# Mutating a nanobody against a Dyadobacter nitrogen starvation response protein

The target is an MSMEG_0570 family nitrogen starvation response protein from an unclassified Dyadobacter.

Target sequence: MPETYLKVQLPNDREEVIYSPSTIIKQYFEQASVMSLDDFQNNCSQALHHASNRVYERFGYECTSAMGELARVNGLVERIRKEAAEGARLEVVIVSMSE

Starting nanobody, numbered sequentially along the chain: QVQLQESGGGLVQPGGSLRLSCAASGSISSSNTVGWYRQAPGKQREPVAISVREDDTGYAEPVKGRFTISRDNAQNKVYLQMNSLKPEDTAVYYCWLLDGKVYEISWGQGTQVTVSS

The predicted pose of the binder on its target:
């Protein structure tokens, strides 16, 4: 299964690369776009659960890499929310996706 | 509050080229992300291109290989070079800037690009 790396810019000028064990993540994001932090987190959750499910369907076990990546994303998002000024608009830039 | 103003739009034949410019009222630095969206009549806005820190760019699939984003931070300008234009590129093009320090996004007023015989 081709793997995918999603490059994003998070609030406060943070660059992150998010790993997916499946190209299905491309269905949840569009290159060169900007989206809210909430939508980003929700789409990551859906994408990484979907990718983990495809690994389970093929190999019979849950993909710990996908679930670990989701936990990492959730932690990053929560830290950003705690550090943000009240009322700040938190945006994520979807820079690119590569295999 | 950064104000953005696009220019360079117009009427062009299929296969032609246009260069859009976006002037910012404030400083653009390497910490800013800048980009372009477009909106065709009756459609939702869609992404076109982004520039993150001077050397990192991204493009939407319909324009990849035909459009090039660039910036001149010293002159507070962002550009979109549009080559091999097609009728489906007809849209209002909007420049935007994200200030990564204050988490604010600014949008331009838009410039019309029409690709038609």
């Amino acid at each position: 299964m081709p793997e995918t790396y999603l490059k994003v810019q998070l609030p406060n000028d943070r660059e992150e690369v998010i790993y997916s064990p499946s190209t299905i993540i491309k269905q949840y994001f569009e290159q060169a776009s900007v989206m809210s932090l909430d939508d980003f987190q929700n789409n990551c959750s859906q994408a990484l659960h979907h990718a983990s499910n495809r690994v389970y369907e093929r190999f019979g076990y849950e993909c710990t890499s996908a679930m670990g990546e989701l936990a990492r994303v959730n932690g990053l998002v929560e830290r950003i929310r705690k550090e943000a000024a009240e009322g700040a608009r938190l945006e994520v830039v979807i820079v690119s996706m590569s295999e | 509050q950064v104000q953005l103003q696009e220019s360079g739009g117009g009427l062009v034949q299929p296969g032609g080229s246009l260069r859009l410019s976006c002037a910012a009222s404030g400083s653009i630095s390497s910490s800013n992300t800048v980009g372009w969206y477009r909106q065709a009549p009756g459609k939702q806005r869609e992404p076109v291109a982004i520039s993150v820190r001077e050397d990192d760019t991204g493009y939407a699939e319909p324009v990849k290989g035909r459009f090039t984003i660039s910036r001149d931070n010293a002159q507070n300008k962002v550009y979109l070079q549009m080559n091999s234009l097609k009728p489906e590129d007809t849209a209002v093009y909007y420049c935007w800037l994200l200030d990564g320090k204050v988490y604010e996004i600014s949008w331009g007023q838009g410039t019309q690009v029409t690709v038609s015989s």

All structures and binding effects here are computed predictions, and none comes from an experiment.

## 1. What does I105L do in CDR3?

I105L is favored by the calculation. The binder's isoleucine rests against target V34, whereas leucine lies against target R89 in this model, and binder Y103 gains contacts with target A88 and R89. The two side chains are equal in size but branch differently, so the benefit probably comes from shape. This design becomes the incumbent, the one to beat and build on.

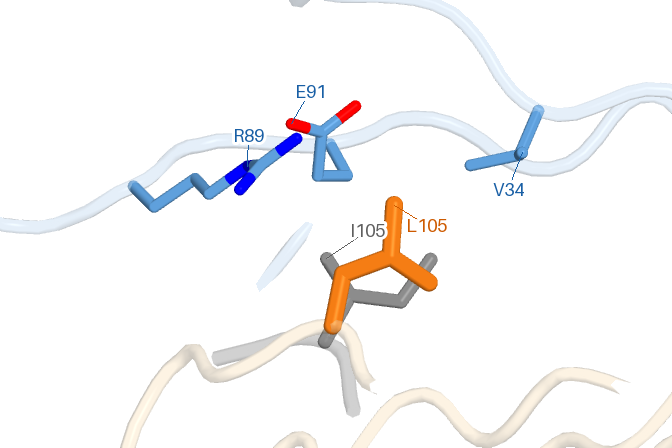
I105L near target V34, R89 and E91, with the old side chain gray, the new one orange and target residues blue. Each close-up shows one of several predicted models, with close polar atoms joined by dashes; the text goes by what most predictions agree on, which may be fewer bonds.

## 2. How does G58S fare in CDR2?

G58S is predicted to be advantageous. Glycine only grazes target A32 and V95, while serine forms hydrogen bonds with target Q31 and the backbone of V95. These bonds appear to outweigh the loss of binder E61's bond to Q31 and binder Y103's contact with target A88. The incumbent now carries G58S and I105L.

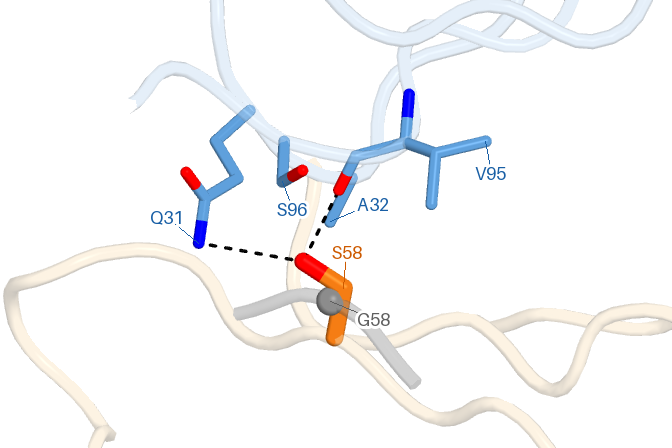
G58S beside target Q31, A32, V95 and S96.

## 3. What happens with I50T?

The calculation disfavors I50T. In CDR2, isoleucine spans the hydrophobic target residues A32 and V95. The smaller, more polar threonine still touches A32 and hydrogen-bonds to its backbone, but lets go of V95. Binder S58 settles against V95 and loses its bond to target Q31. Nonpolar coverage seems to be worth more here than the new hydrogen bond, and I50 stays.

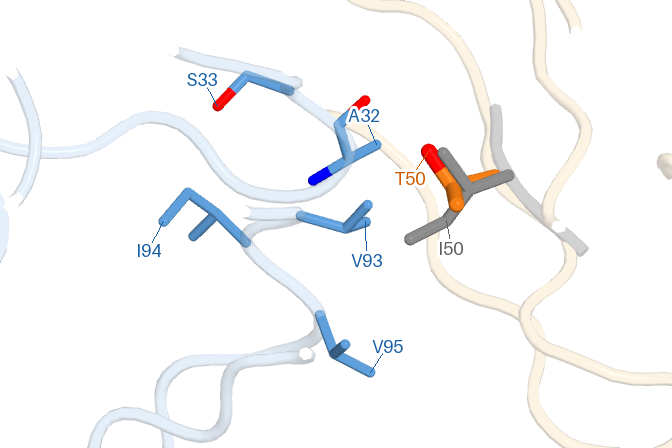
I50T among target A32, S33, V93, I94 and V95.

## 4. What comes of combining G100N, Y103R and L105N?

Together, G100N, Y103R and L105N are predicted to be severely damaging. In the incumbent's CDR3, G100 brushes target N12, Y103 lies against target P11, N12 and L90, and L105 now sits on target V34 and E91. The variant cannot be placed reliably on the target. Replacing two largely hydrophobic side chains with charged or polar ones may explain this, but no single mutation can be blamed. None is kept.

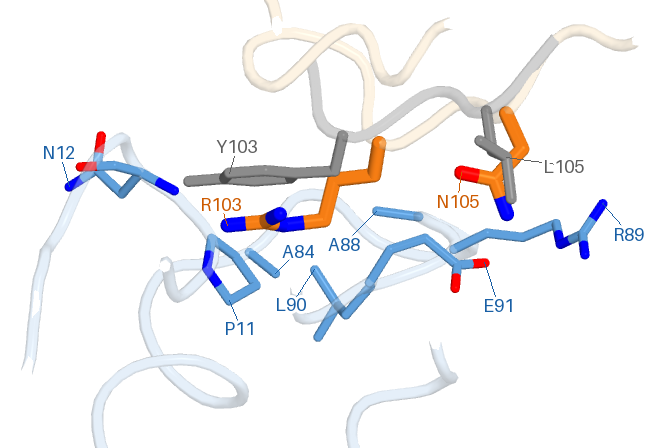
Y103R and L105N overlaid on the earlier design's pose, near target P11, N12, L90 and E91.

## 5. How does the interface respond to W96R?

W96R is strongly disfavored by the calculation. The tryptophan, at the start of CDR3, presses against target V34, and with arginine no dependable binding arrangement emerges. A charged group is probably a poor substitute for an aromatic ring beside valine, although the ring could also be supporting the nanobody's own structure. The incumbent keeps W96.

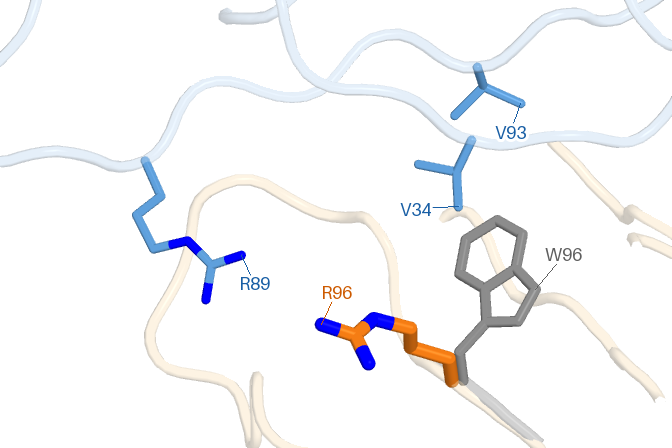
W96R superimposed on the earlier design's pose, with target V34, R89 and V93.

## 6. What do Y59W, G100T and L105Y do together?

The prediction for Y59W, G100T and L105Y is that they are very damaging as a set. Binder W59 retains the backbone hydrogen bond to target Q31, T100 meets target D13 where glycine skimmed N12, and Y105 still covers target V34 and E91.

The losses lie elsewhere: binder Y37 leaves V34, binder L98 leaves E91, and binder S58 touches Q31 without its hydrogen bond. Added bulk may displace these neighbors, though which mutation is responsible remains open. The incumbent stands.

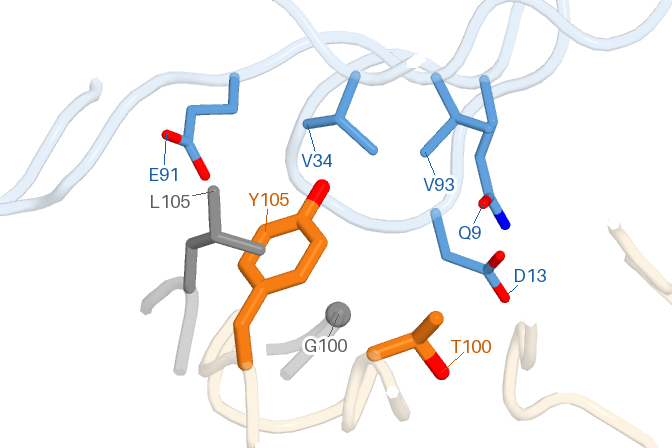
L105Y and G100T with target Q9, D13, V34, E91 and V93.

## 7. What is the effect of K101R?

K101R is predicted to be tolerated, with no clear gain. The CDR3 lysine has no lasting contact with the target, and arginine only just reaches target D13. Binder Y103 also regains target A88. Keeping a positive charge at the fringe of the interface seems to change little, and the mutation is not carried forward.

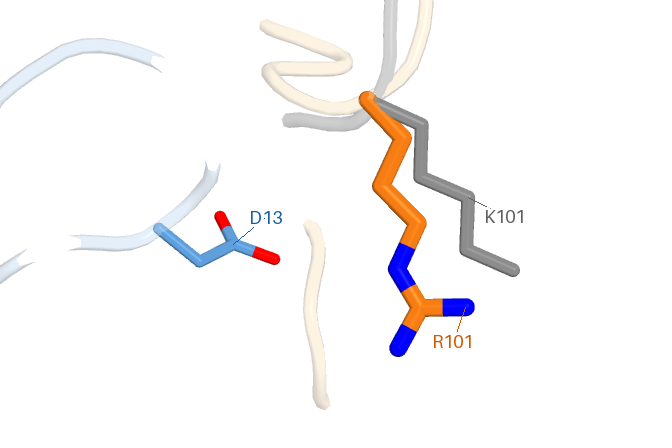
K101R and target D13.

## 8. Where does L105K lead?

L105K is disfavored by the calculation. Leucine lies against both V34 and E91 of the target, while lysine keeps the V34 contact and forms a salt bridge with E91. The charges are complementary, but their attraction may not repay the cost of stripping water from them and restraining a flexible side chain. Leucine stays.

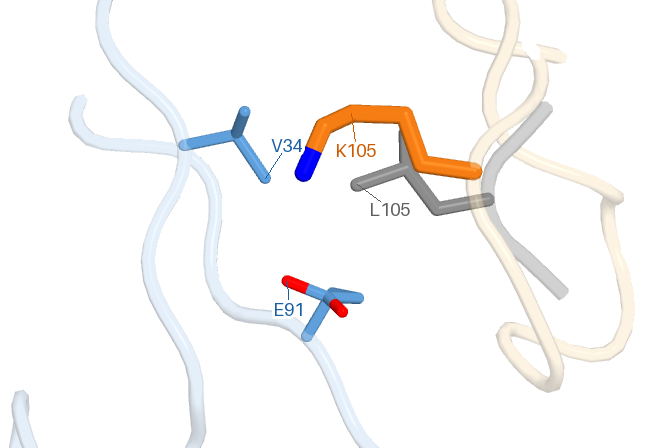
L105K next to target V34 and E91.

## 9. What does T33E do in CDR1?

T33E is predicted to be highly damaging. The binder's threonine hydrogen-bonds to target Q9 and nestles against target V93, whereas the glutamate variant yields no trustworthy model of the complex. A longer, charged side chain may be hard to accommodate against these target strands. The incumbent retains T33.

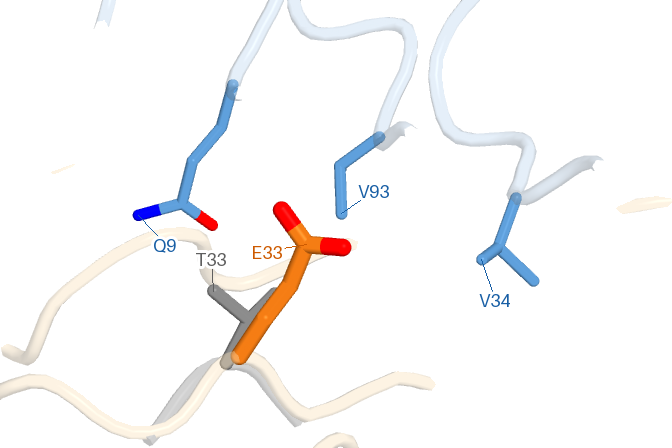
T33E placed on the earlier design's pose, near target Q9, V34 and V93.

## 10. How does Y59F compare with the incumbent?

The calculation is indifferent to Y59F. This CDR2 position bonds to target Q31 through its backbone, so removing the tyrosine hydroxyl leaves the interaction intact. Binder W96 picks up a contact with target V93, without evident benefit. The mutation is set aside.

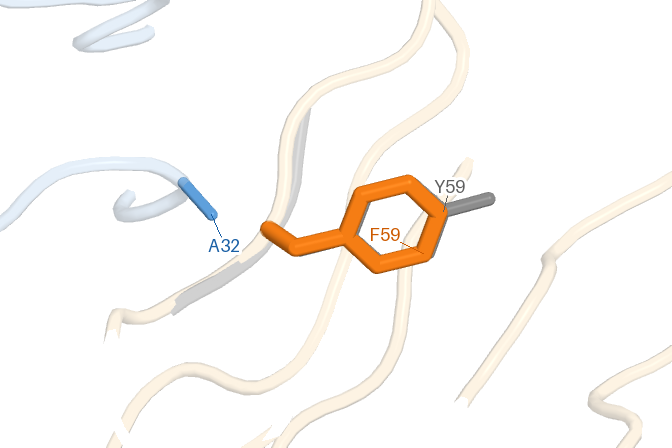
Y59F shown with target A32.

## 11. What happens with L105R?

L105R is predicted to be damaging. Arginine preserves leucine's contacts with target V34 and E91, adding a salt bridge and a backbone hydrogen bond to E91, and binder E104 reaches target R89.

Meanwhile, binder Y37 loses its nonpolar contact with V34, binder L98 separates from E91, and binder R53 loses its salt bridge to target D13. The local gains may come at the expense of the wider interface. As with lysine, pairing a charge with E91 is not enough to displace leucine.

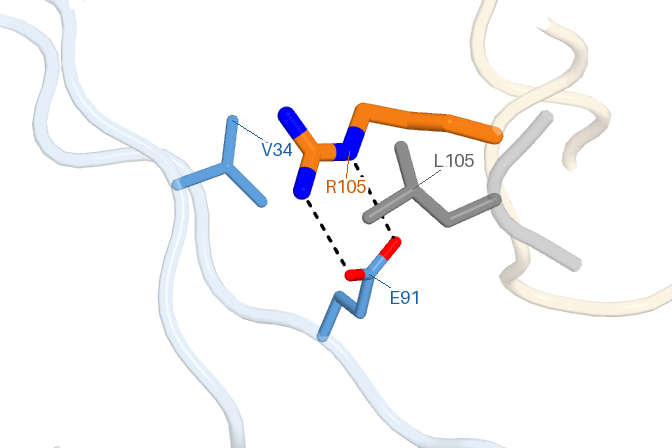
L105R beside target V34 and E91.

## 12. What do D56E, L98I and L105V add up to?

D56E, L98I and L105V are predicted to be tolerated together, coming out about level with the incumbent. In CDR2, glutamate keeps aspartate's salt bridge to target K7, along with its proximity to the like-charged target E15. In CDR3, V105 holds on to target V34 and E91, while I98 trades firm contact with E91 for glancing ones with target V34, E91 and V93.

Binder W96 also gains V93, and binder E104 gains target R89. Each mutation preserves its position's chemistry, though gains and losses could be cancelling. None is adopted.

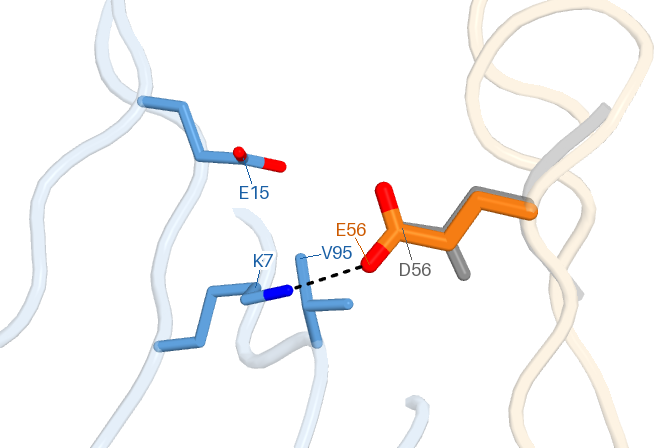
D56E with target K7, E15 and V95.

## 13. How does T33A fare?

T33A is neither favored nor disfavored by the calculation. Alanine gives up threonine's hydrogen bond to target Q9 and only brushes target V93. Added contacts may compensate: binder S58, W96 and Y103 meet target V95, V93 and A88, respectively. The Q9 bond thus looks dispensable, suggesting that the trouble with T33E is size or charge. The incumbent is unchanged.

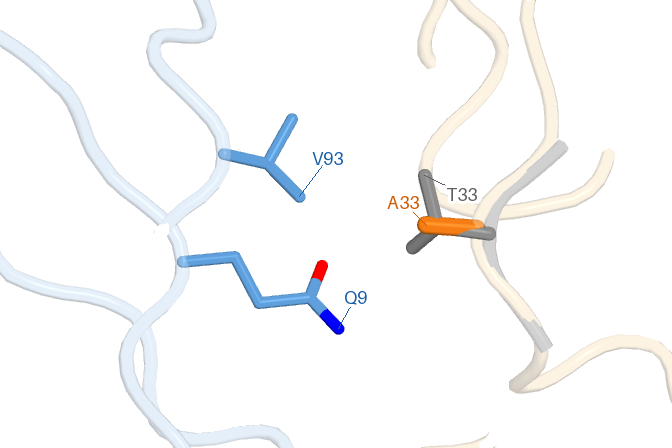
T33A near target Q9 and V93.

## 14. What is the effect of Y59M?

Y59M is predicted to be tolerated, with essentially no change. The binder's backbone hydrogen bond to target Q31 survives even without an aromatic ring. As with phenylalanine, this fits a position that contributes mainly through its main chain. Tyrosine remains.

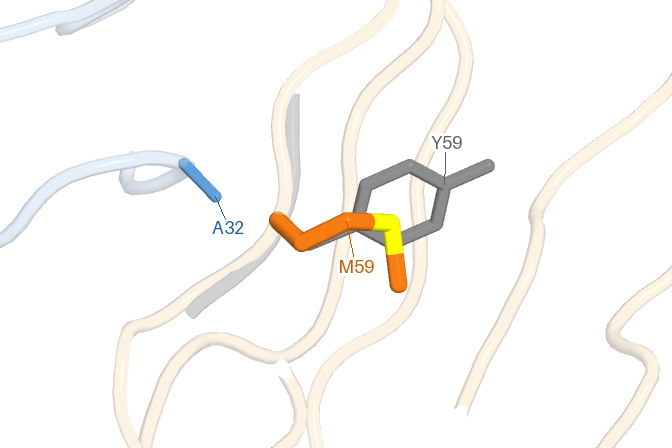
Y59M shown with target A32.

## 15. What comes of combining R53K, Y103N and E104V?

The calculation favors R53K, Y103N and E104V together. In CDR2, lysine loses arginine's salt bridge to target D13 and finds no stable partner, while CDR3 position 104 has no persistent target contact before or after.

Binder N103 keeps tyrosine's contacts with target P11 and L90, but exchanges N12 for E91 and hydrogen-bonds to the E91 backbone. Binder W96 gains target V93. The new bond is a plausible source of the benefit, though this design alone cannot separate the mutations. All three enter the incumbent.

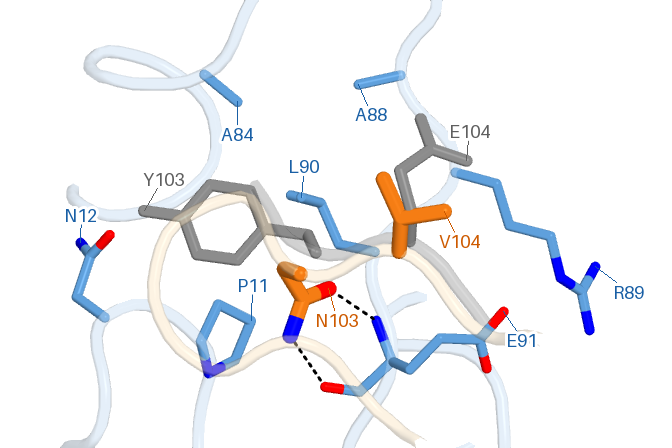
Y103N and E104V near target P11, N12, R89, L90 and E91.

## 16. What does N103Y do in this background?

N103Y, which restores the tyrosine, is disfavored by the calculation. The ring touches target P11, A88 and L90, but asparagine's contact and hydrogen bond with target E91 disappear, as does binder W96's contact with target V93. Because binder K53 and V104 are unchanged, this isolates a preference for asparagine in this background, probably because its compact amide can engage the target backbone. N103 stays.

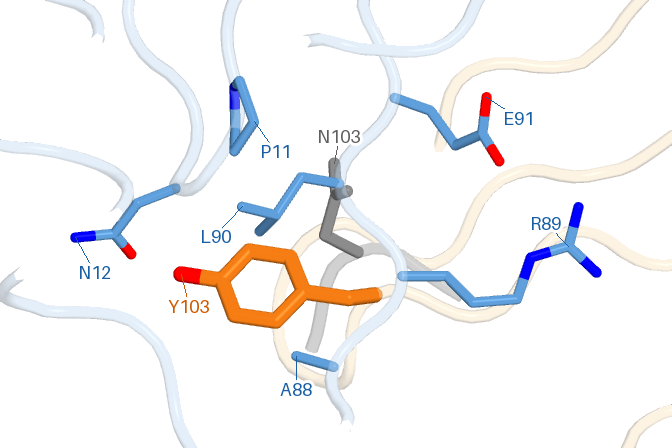
N103Y among target P11, N12, A88, R89, L90 and E91.

## The best design

Design 15 is the best overall, and the calculation strongly favors it over the starting nanobody. It carries R53K, G58S, Y103N, E104V and I105L, and its interface is modelled with confidence.

Final sequence: QVQLQESGGGLVQPGGSLRLSCAASGSISSSNTVGWYRQAPGKQREPVAISVKEDDTSYAEPVKGRFTISRDNAQNKVYLQMNSLKPEDTAVYYCWLLDGKVNVLSWGQGTQVTVSS

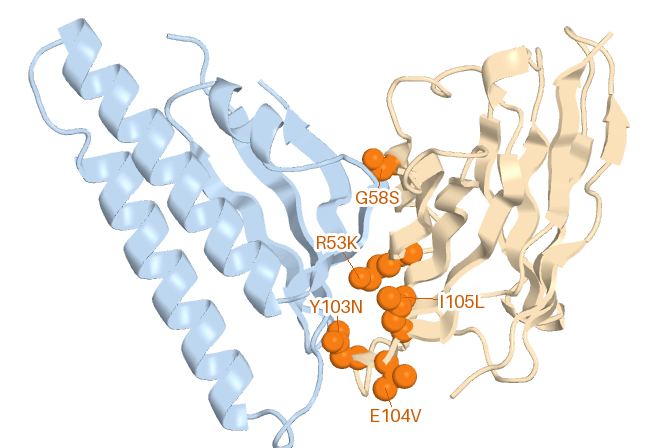
The whole final complex, with the target pale blue, the binder pale orange and side chains that differ from the start as orange spheres.

## What this target wants from a binder

The predictions favor hydrophobic coverage of the target's strand residues A32, V34, V93 and V95. Binder Y37, W96, L105 and W107 gather around V34, while I50 and V52 cover V95 and framework P47 lies against target E30, A32 and S33. Among these, single mutations support isoleucine at 50, tryptophan at 96 and leucine at 105. The others are implicated only by their modelled contacts.

Around that patch, the predictions favor small, neutral polar side chains that reach the target backbone: serine at 58 for V95 and asparagine at 103 for E91. An acidic residue at binder position 56 pairs with target K7. Position 33 accepts a small residue, threonine or alanine, and position 59 accepts tyrosine, phenylalanine or methionine.

The main thing to avoid is new charge on or beside the hydrophobic patch. Glutamate at binder position 33, arginine at 96, and lysine or arginine at 105 are all predicted to be damaging, even where a salt bridge forms. Giving up hydrophobic reach at position 50 for a hydrogen bond is also disfavored.